Designing a minibinder for a Roseibium cupin domain-containing protein

A phenylalanine in a helix near the target's N-terminus stands out in this site, its ring surrounded by binder side chains. The target is a cupin domain-containing protein from Roseibium, and the binder is a 65-residue miniprotein with four helices. All structures and outcomes here come from computation, not from measurement.

Target sequence: MVCNHIRLLAAVAVLSIPGLPALTSPSFAADVSISPVAKPKSPAAPVVAKPKPVASEEKAADAPAETPYKKVVDVFTGDSTIAGEKVVFPAKDPGIKSLIVTMEPGEKTAWHQHGTPLYAYILEGDLTVTYEGIGERHYKPGDGFLEAMHVTHQGHNTGTTPVRILAVFLTGDGHKPTIPEKAPSGSQ

Starting binder: LKPLSEEEKEEFRHFMFTLQQFLIFGLSEEEQAEFYADMSPESQKTFRKYAANAEEYYARFKLSQ

Modelled complex:
Amino acid sequence: MVCNHIRLLAAVAVLSIPGLPALTSPSFAADVSISPVAKPKSPAAPVVAKPKPVASEEKAADAPAETPYKKVVDVFTGDSTIAGEKVVFPAKDPGIKSLIVTMEPGEKTAWHQHGTPLYAYILEGDLTVTYEGIGERHYKPGDGFLEAMHVTHQGHNTGTTPVRILAVFLTGDGHKPTIPEKAPSGSQ
Amino acid sequence: LKPLSEEEKEEFRHFMFTLQQFLIFGLSEEEQAEFYADMSPESQKTFRKYAANAEEYYARFKLSQ
Repeated sequence: MVCNHIRLLAAVAVLSIPGLPALTSPSFAADVSISPVAKPKSPAAPVVAKPKPVASEEKAADAPAETPYKKVVDVFTGDSTIAGEKVVFPAKDPGIKSLIVTMEPGEKTAWHQHGTPLYAYILEGDLTVTYEGIGERHYKPGDGFLEAMHVTHQGHNTGTTPVRILAVFLTGDGHKPTIPEKAPSGSQ
Repeated sequence: LKPLSEEEKEEFRHFMFTLQQFLIFGLSEEEQAEFYADMSPESQKTFRKYAANAEEYYARFKLSQ
């Protein structure tokens, strides 16, 4: 099987939904496919992101540079989504699905929800997410957050460089991790 | 050249995003069919529209970027 993207995409279109044609365009298949990642290539470069907050605040008042916590950066602590939803970890068949999402400048996701908790960490670029009934939030490299679950939202790379997001789904309980939704009324 | 309208771009994103979920989460044929069956009738109709001519719509989508 020579071109796995194309074959996989065609299998999805043909096998899942009767009557649909095979999808054979190489560029479309590549755009839809998940690169299994040749991850290794920018391994370290993007350590990006985080300057160490220096002692961030003097919780360690007077502590000089010798405190061991200068090598530890607190990124996120919480149990609620950015929309205020209390997160409950899956109990049945718990697991993790982790992936890196790349969005080119101007690119948008579909409007969607998440049936399982999603922890997101911005590796690169500036991400805008619009939340139905709430408005826009802007995320920068080094930001970690629990993404909205039952509030419909859309990601958009409003910057001029690629956005890269580490997405960590906490799977289980038979829920769908991502649920495509119709665009809200009046959305742009 | 015939770019997609804003409404068509949203619908095509929905279509592509749905296919990506099948791939990302490794859905079996049966799971994909169940995912599709759980979609609203409106979403199913939109999905079929774009699947029937996906390569043409994709070319037009790229022109609209």

Each candidate makes replacements in the incumbent, the best binder so far, and is compared with it. Replacements carry forward only when their candidate becomes the incumbent.

1. Q: What comes of combining Thr18Ile and Gln21Asn in helix 1 with Tyr36Trp in helix 2? A: The candidate greatly underperforms in silico. In the incumbent, Thr18 grazes target Pro180, Gln21 meets target Thr178 and Tyr36 rests on target Ile17. The candidate cannot be placed reliably, and no single replacement can be blamed.

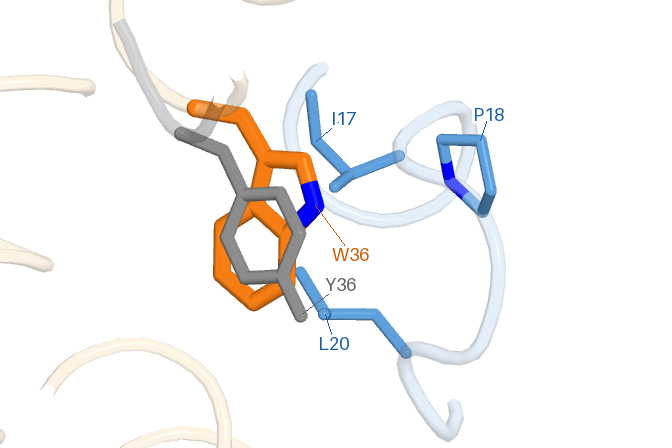
Tyr36Trp beside target Ile17, Pro18 and Leu20, with the old side chain gray, the new one orange and target residues blue. These views use one predicted model apiece and draw its polar contacts as dashes; the discussion ignores those that don't recur across predictions.

2. Q: How does Leu23Asp in helix 1 fare? A: In silico, it underperforms by a wide margin. The binder's leucine lies against target Leu8 and Val32, whereas the aspartate version has no dependable pose. A charge may be costly beside those nonpolar residues, at least in this version of the binder.

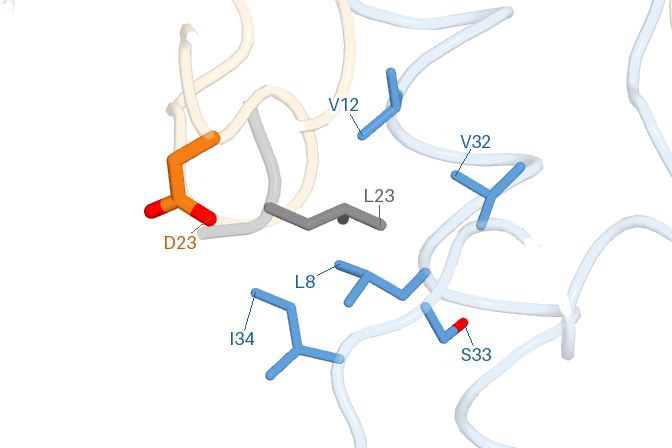
Leu23Asp laid onto the earlier pose, near target Leu8, Val12 and Val32.

3. Q: What does Glu29Asp do in helix 2? A: It underperforms the incumbent in silico. The shorter acid trades target Leu15 for Ser16. Elsewhere, binder Leu19 gains target Val14, while binder Leu23 loses target Leu8. Glutamate's extra methylene may give a better fit against this stretch.

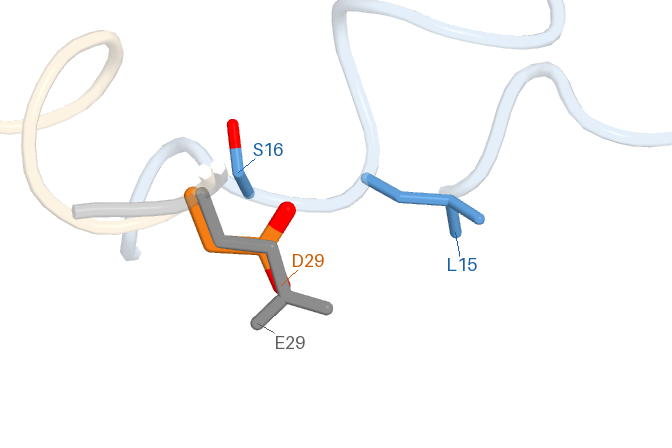
Glu29Asp with target Leu15 and Ser16.

4. Q: And the same shortening in helix 1, Glu10Asp? A: This candidate outperforms in silico and becomes the incumbent. Glutamate only brushes target Trp111, Gln154, Ala183 and Gln188, but aspartate settles against Ala183. A shorter, less flexible side chain may be easier to seat here.

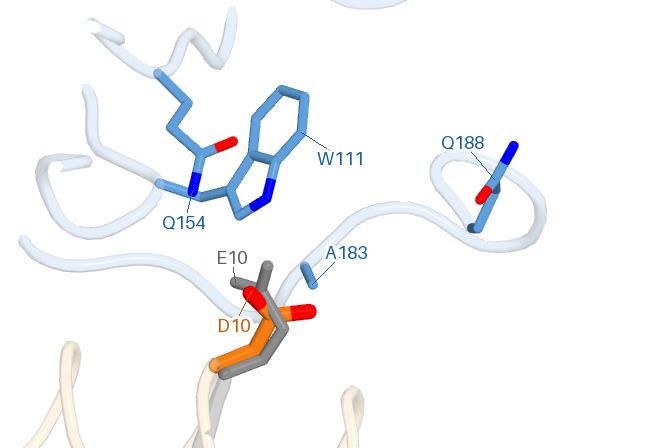
Glu10Asp among target Trp111, Gln154, Ala183 and Gln188.

5. Q: What happens with Leu23Trp in helix 1? A: The tryptophan version underperforms in silico. Leucine touches target Leu8, Val32 and Ser33, while tryptophan finds no lasting partner. The binder moves, and its Phe17 picks up target Thr109. The bulky indole may fit poorly despite being hydrophobic.

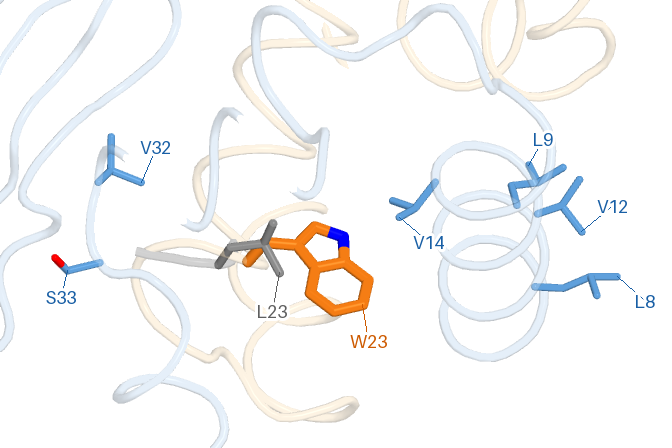
Leu23Trp near target Leu8, Val32 and Ser33.

6. Q: Where does Ala54Pro in helix 4 leave the design? A: About level in silico, so the incumbent stays. Both residues lean on target Phe28, although the pose changes. Either compact, nonpolar side chain seems able to supply this contact.

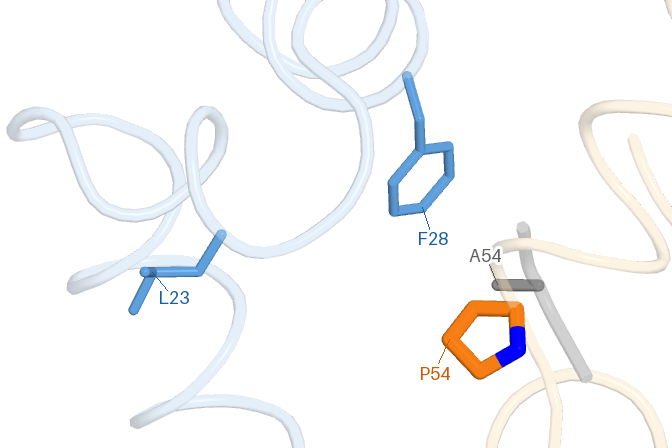
Ala54Pro beside target Leu23 and Phe28.

7. Q: What is the effect of Gln20Tyr in helix 1? A: It underperforms heavily in silico. Glutamine sits against target Val32, and with tyrosine no trustworthy arrangement emerges. The rigid ring may be unable to stand in for a flexible amide.

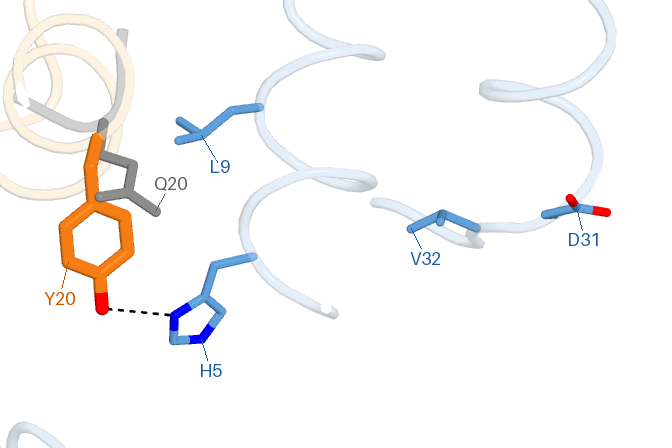
Gln20Tyr with target His5, Leu9, Asp31 and Val32.

8. Q: How does Phe17Leu in helix 1 compare? A: The candidate underperforms sharply in silico. The phenyl ring nestles among target Ala110, His112, Thr178 and Pro180, while the leucine version has an uncertain placement. Leucine probably lacks the broad, flat surface needed to span these separate segments of the target.

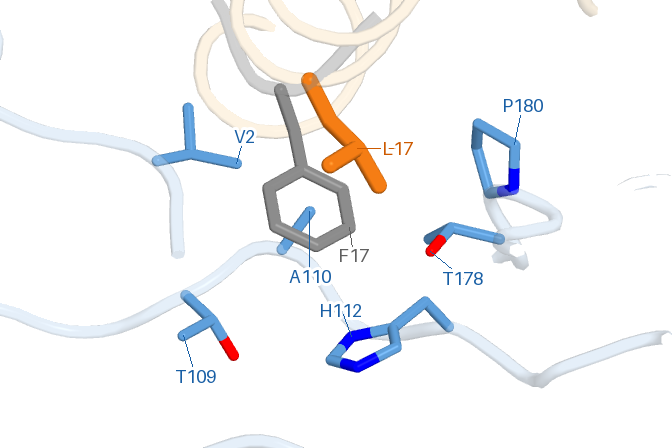
Phe17Leu among target Ala110, His112, Thr178 and Pro180.

9. Q: What follows from His14Phe in helix 1? A: It outperforms in silico and is carried forward. Both rings lie on target Pro180 and Glu181, and binder Glu29 now also reaches target Ser16. With the ring's partners unchanged, a plausible explanation is that the less polar phenyl face suits proline better.

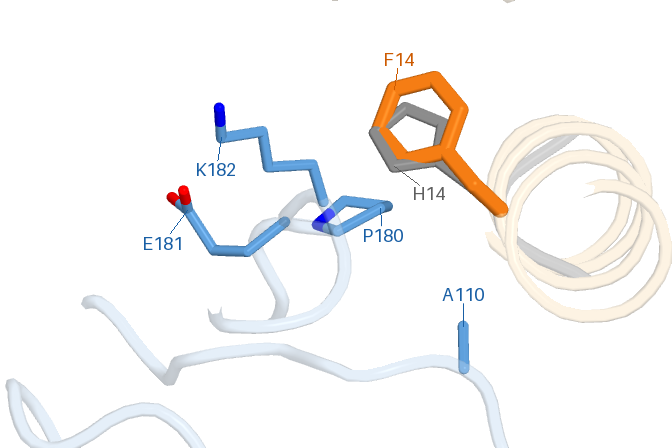
His14Phe near target Pro180, Glu181 and Lys182.

10. Q: What about Leu23Pro in helix 1? A: In silico, this one underperforms severely. The incumbent's leucine meets target Val32, Ser33 and Ile34, but the candidate cannot be positioned with confidence. Proline lacks a backbone amide hydrogen and may distort the helix.

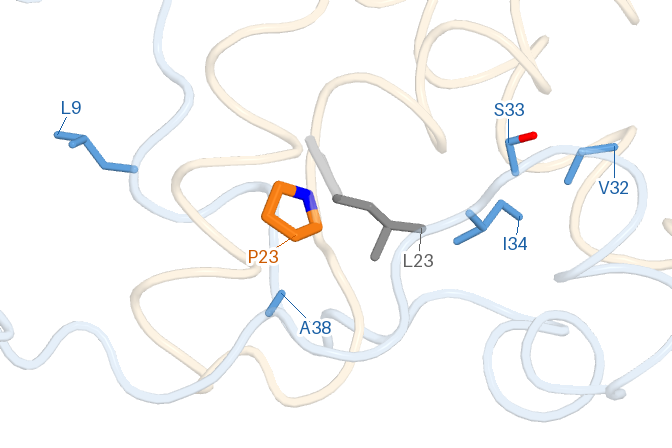
Leu23Pro with target Val32, Ser33 and Ile34.

11. Q: How do Phe22Leu in helix 1, Arg48Glu in helix 3 and Ala54Gln in helix 4 fare together? A: The trio underperforms by a large margin in silico. Beforehand, Phe22 skims target Ala13 and Ile17, Arg48 rests on target Leu20, and Ala54 meets target Leu23 and Phe28. No reliable complex results, and the replacements' effects cannot be separated.

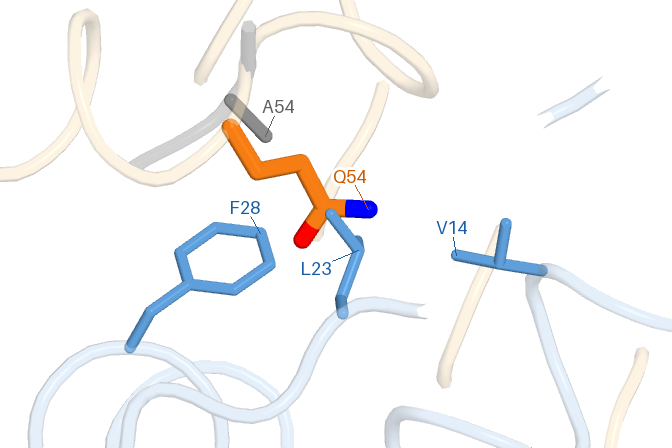
Ala54Gln laid onto the earlier pose, near target Val14, Leu23 and Phe28.

12. Q: What does Gln20Met bring to helix 1? A: It greatly underperforms in silico. Methionine keeps target Val32 and adds Ile34, but gives up glutamine's hydrogen bond to the target's Asp31 backbone. The binder shifts, its Glu29 and Gln32 lose their links to target Ser16, and its Glu55 loses a hydrogen bond to the backbone of target Ser25. Taken with the tyrosine result, this suggests that the amide helps set the pose.

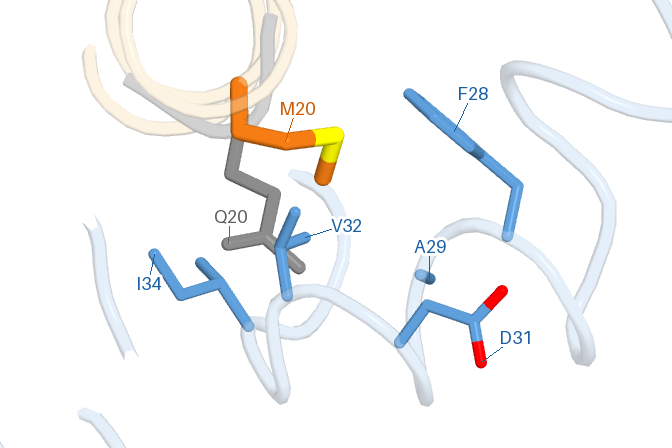
Gln20Met beside target Asp31, Val32 and Ile34.

13. Q: What comes of Leu23Asp in helix 1, Leu27Tyr in the following loop and Glu42Asp in helix 3? A: Together they outperform in silico, and all three enter the incumbent. Position 23 moves from target Val32, Ser33 and Ile34 to Ile6 and Leu9. Tyr27 lightly touches target Lys176 and Pro177, where leucine has no stable contact. Asp42 keeps the salt bridge to target Lys182, which gains a hydrogen bond and packing from binder Thr46. Binder Gln32, Asp38 and Ala54 give up some contacts. No replacement can take sole credit, but the contrast with candidate 2 suggests that the effect of Asp23 depends on the rest of the binder.

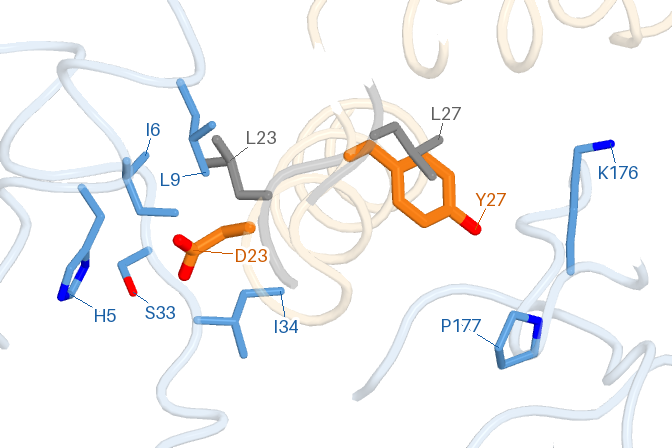
Leu23Asp and Leu27Tyr with target Ile6, Leu9, Lys176 and Pro177.

14. Q: Suppose Asp10Tyr and Ile24Val in helix 1 accompany Arg48Met in helix 3? A: The combination underperforms steeply in silico. Tyr10 keeps target Ala183, adds Trp111 and Gln188, and hydrogen-bonds to the Glu181 backbone. Val24 retains a backbone hydrogen bond to target Lys97 and adds Ile34 and Leu99, while Met48 stays on target Leu20. Although binder Thr46 loses its packing against target Lys182, the contacts are mostly gains and do not explain the result.

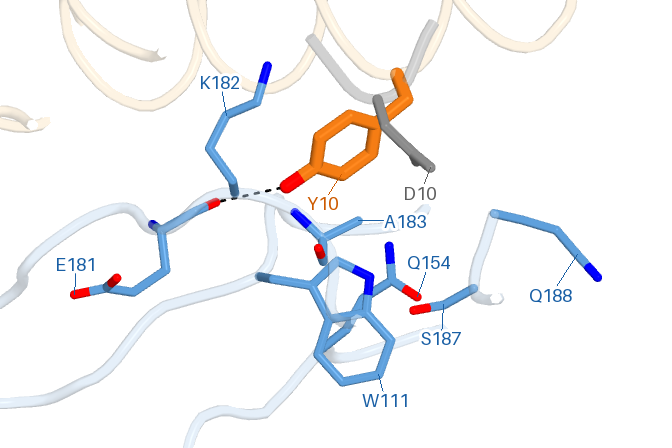
Asp10Tyr among target Trp111, Glu181, Ala183 and Gln188.

15. Q: How does Asp23Ala in helix 1 turn out? A: It roughly matches the incumbent in silico and is not kept. Aspartate lies against target Ile6 and Leu9, whereas alanine just reaches Val32, Ser33 and Ile34. The pose moves, and binder Ala51 loses target Leu20. The carboxylate therefore seems dispensable.

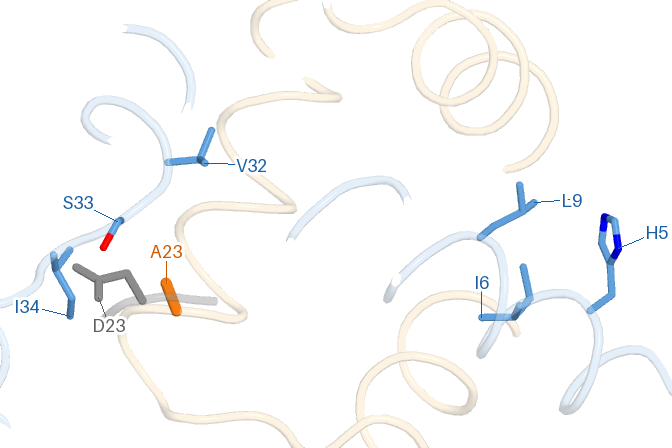
Asp23Ala near target Ile6, Leu9, Val32 and Ile34.

16. Q: What is the result of Ala52Ile in helix 3? A: A near tie in silico leaves the incumbent in place. Both side chains touch target Pro21, and isoleucine's extra carbons find no new partner.

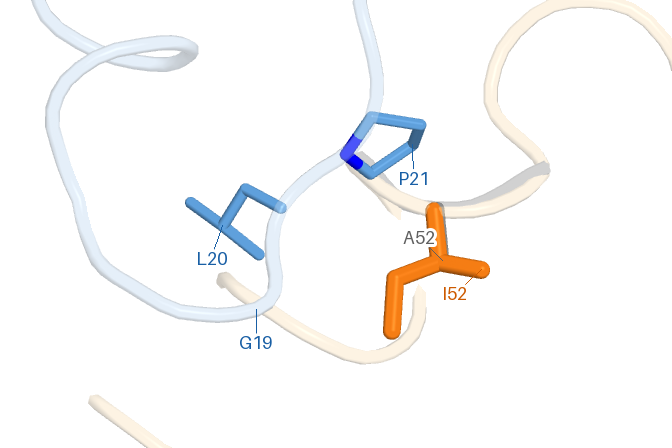
Ala52Ile with target Gly19, Leu20 and Pro21.

17. Q: How does the design respond to Phe14Pro in helix 1? A: It underperforms drastically in silico. Phenylalanine covers target Pro180, Glu181 and Lys182, while proline scarcely reaches Ala110. Binder Gln21 gains a hydrogen bond to target Thr178, but binder Asp10 and Phe17 lose target Ala183 and Pro180 respectively, and the Asp42 salt bridge breaks. Removing the ring and disturbing the helix probably both contribute.

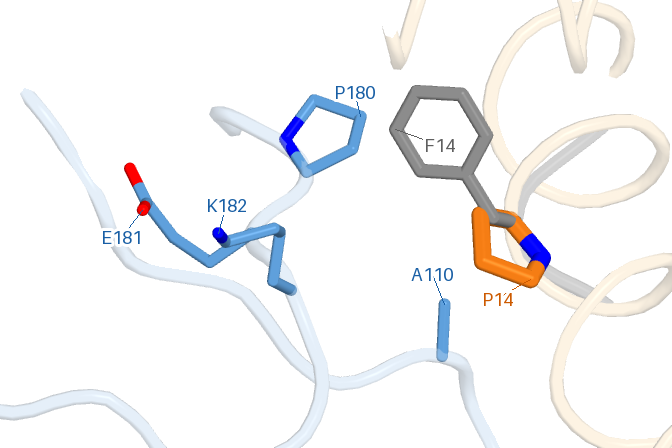
Phe14Pro beside target Ala110, Pro180, Glu181 and Lys182.

18. Q: What does Glu11Arg do in helix 1? A: The charge reversal underperforms in silico. Glutamate only grazes target Lys182, and arginine holds no consistent contact. Yet that lysine loses its links to binder Asp42 and Thr46, perhaps because the nearby positive charge pushes it away.

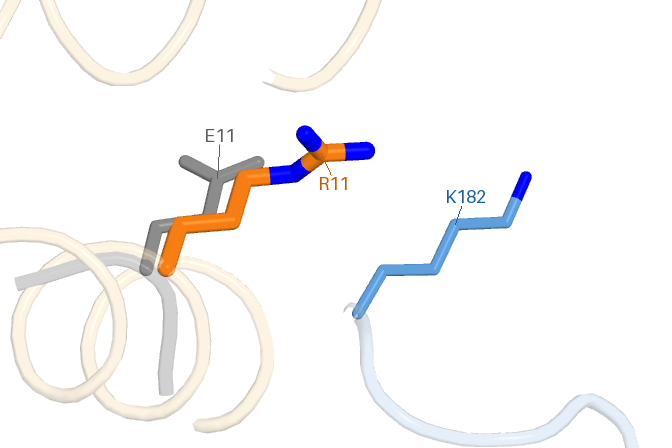
Glu11Arg with target Lys182.

The best design overall is candidate 13, which carries Glu10Asp, His14Phe, Leu23Asp, Leu27Tyr and Glu42Asp. It far outperforms the starting binder in silico, and its interface is predicted with confidence.

Final binder: LKPLSEEEKDEFRFFMFTLQQFDIFGYSEEEQAEFYADMSPDSQKTFRKYAANAEEYYARFKLSQ

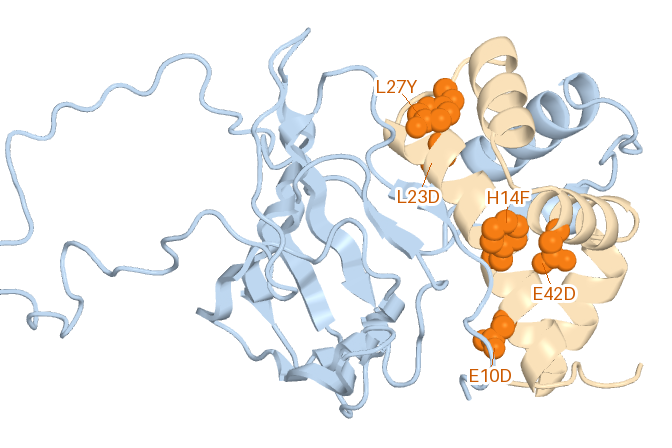
The whole final complex, with the target pale blue, the binder pale orange and side chains that differ from the start as orange spheres.

For this target, the predictions favor an aromatic face on binder helix 1, with Phe14 over target Pro180 to Lys182 and Phe17 spanning target Ala110, His112, Thr178 and Pro180. Around that face they favor acids: a short Asp10 against target Ala183, an acid at position 42 paired with target Lys182, and glutamate rather than arginine at position 11.

Elsewhere on the binder, they prefer glutamine to tyrosine or methionine at position 20, and glutamate to aspartate at 29. A compact alanine or proline at 54 suits target Phe28, which binder Phe15, Glu55 and Tyr58 also flank. Position 52 accepts alanine or isoleucine, and position 23 accepts aspartate or alanine in the final setting, though aspartate fares very poorly in the starting one.

The predictions argue against proline at binder positions 14 and 23, tryptophan at 23 and loss of the ring at 17. They also caution against judging a design by added contacts alone.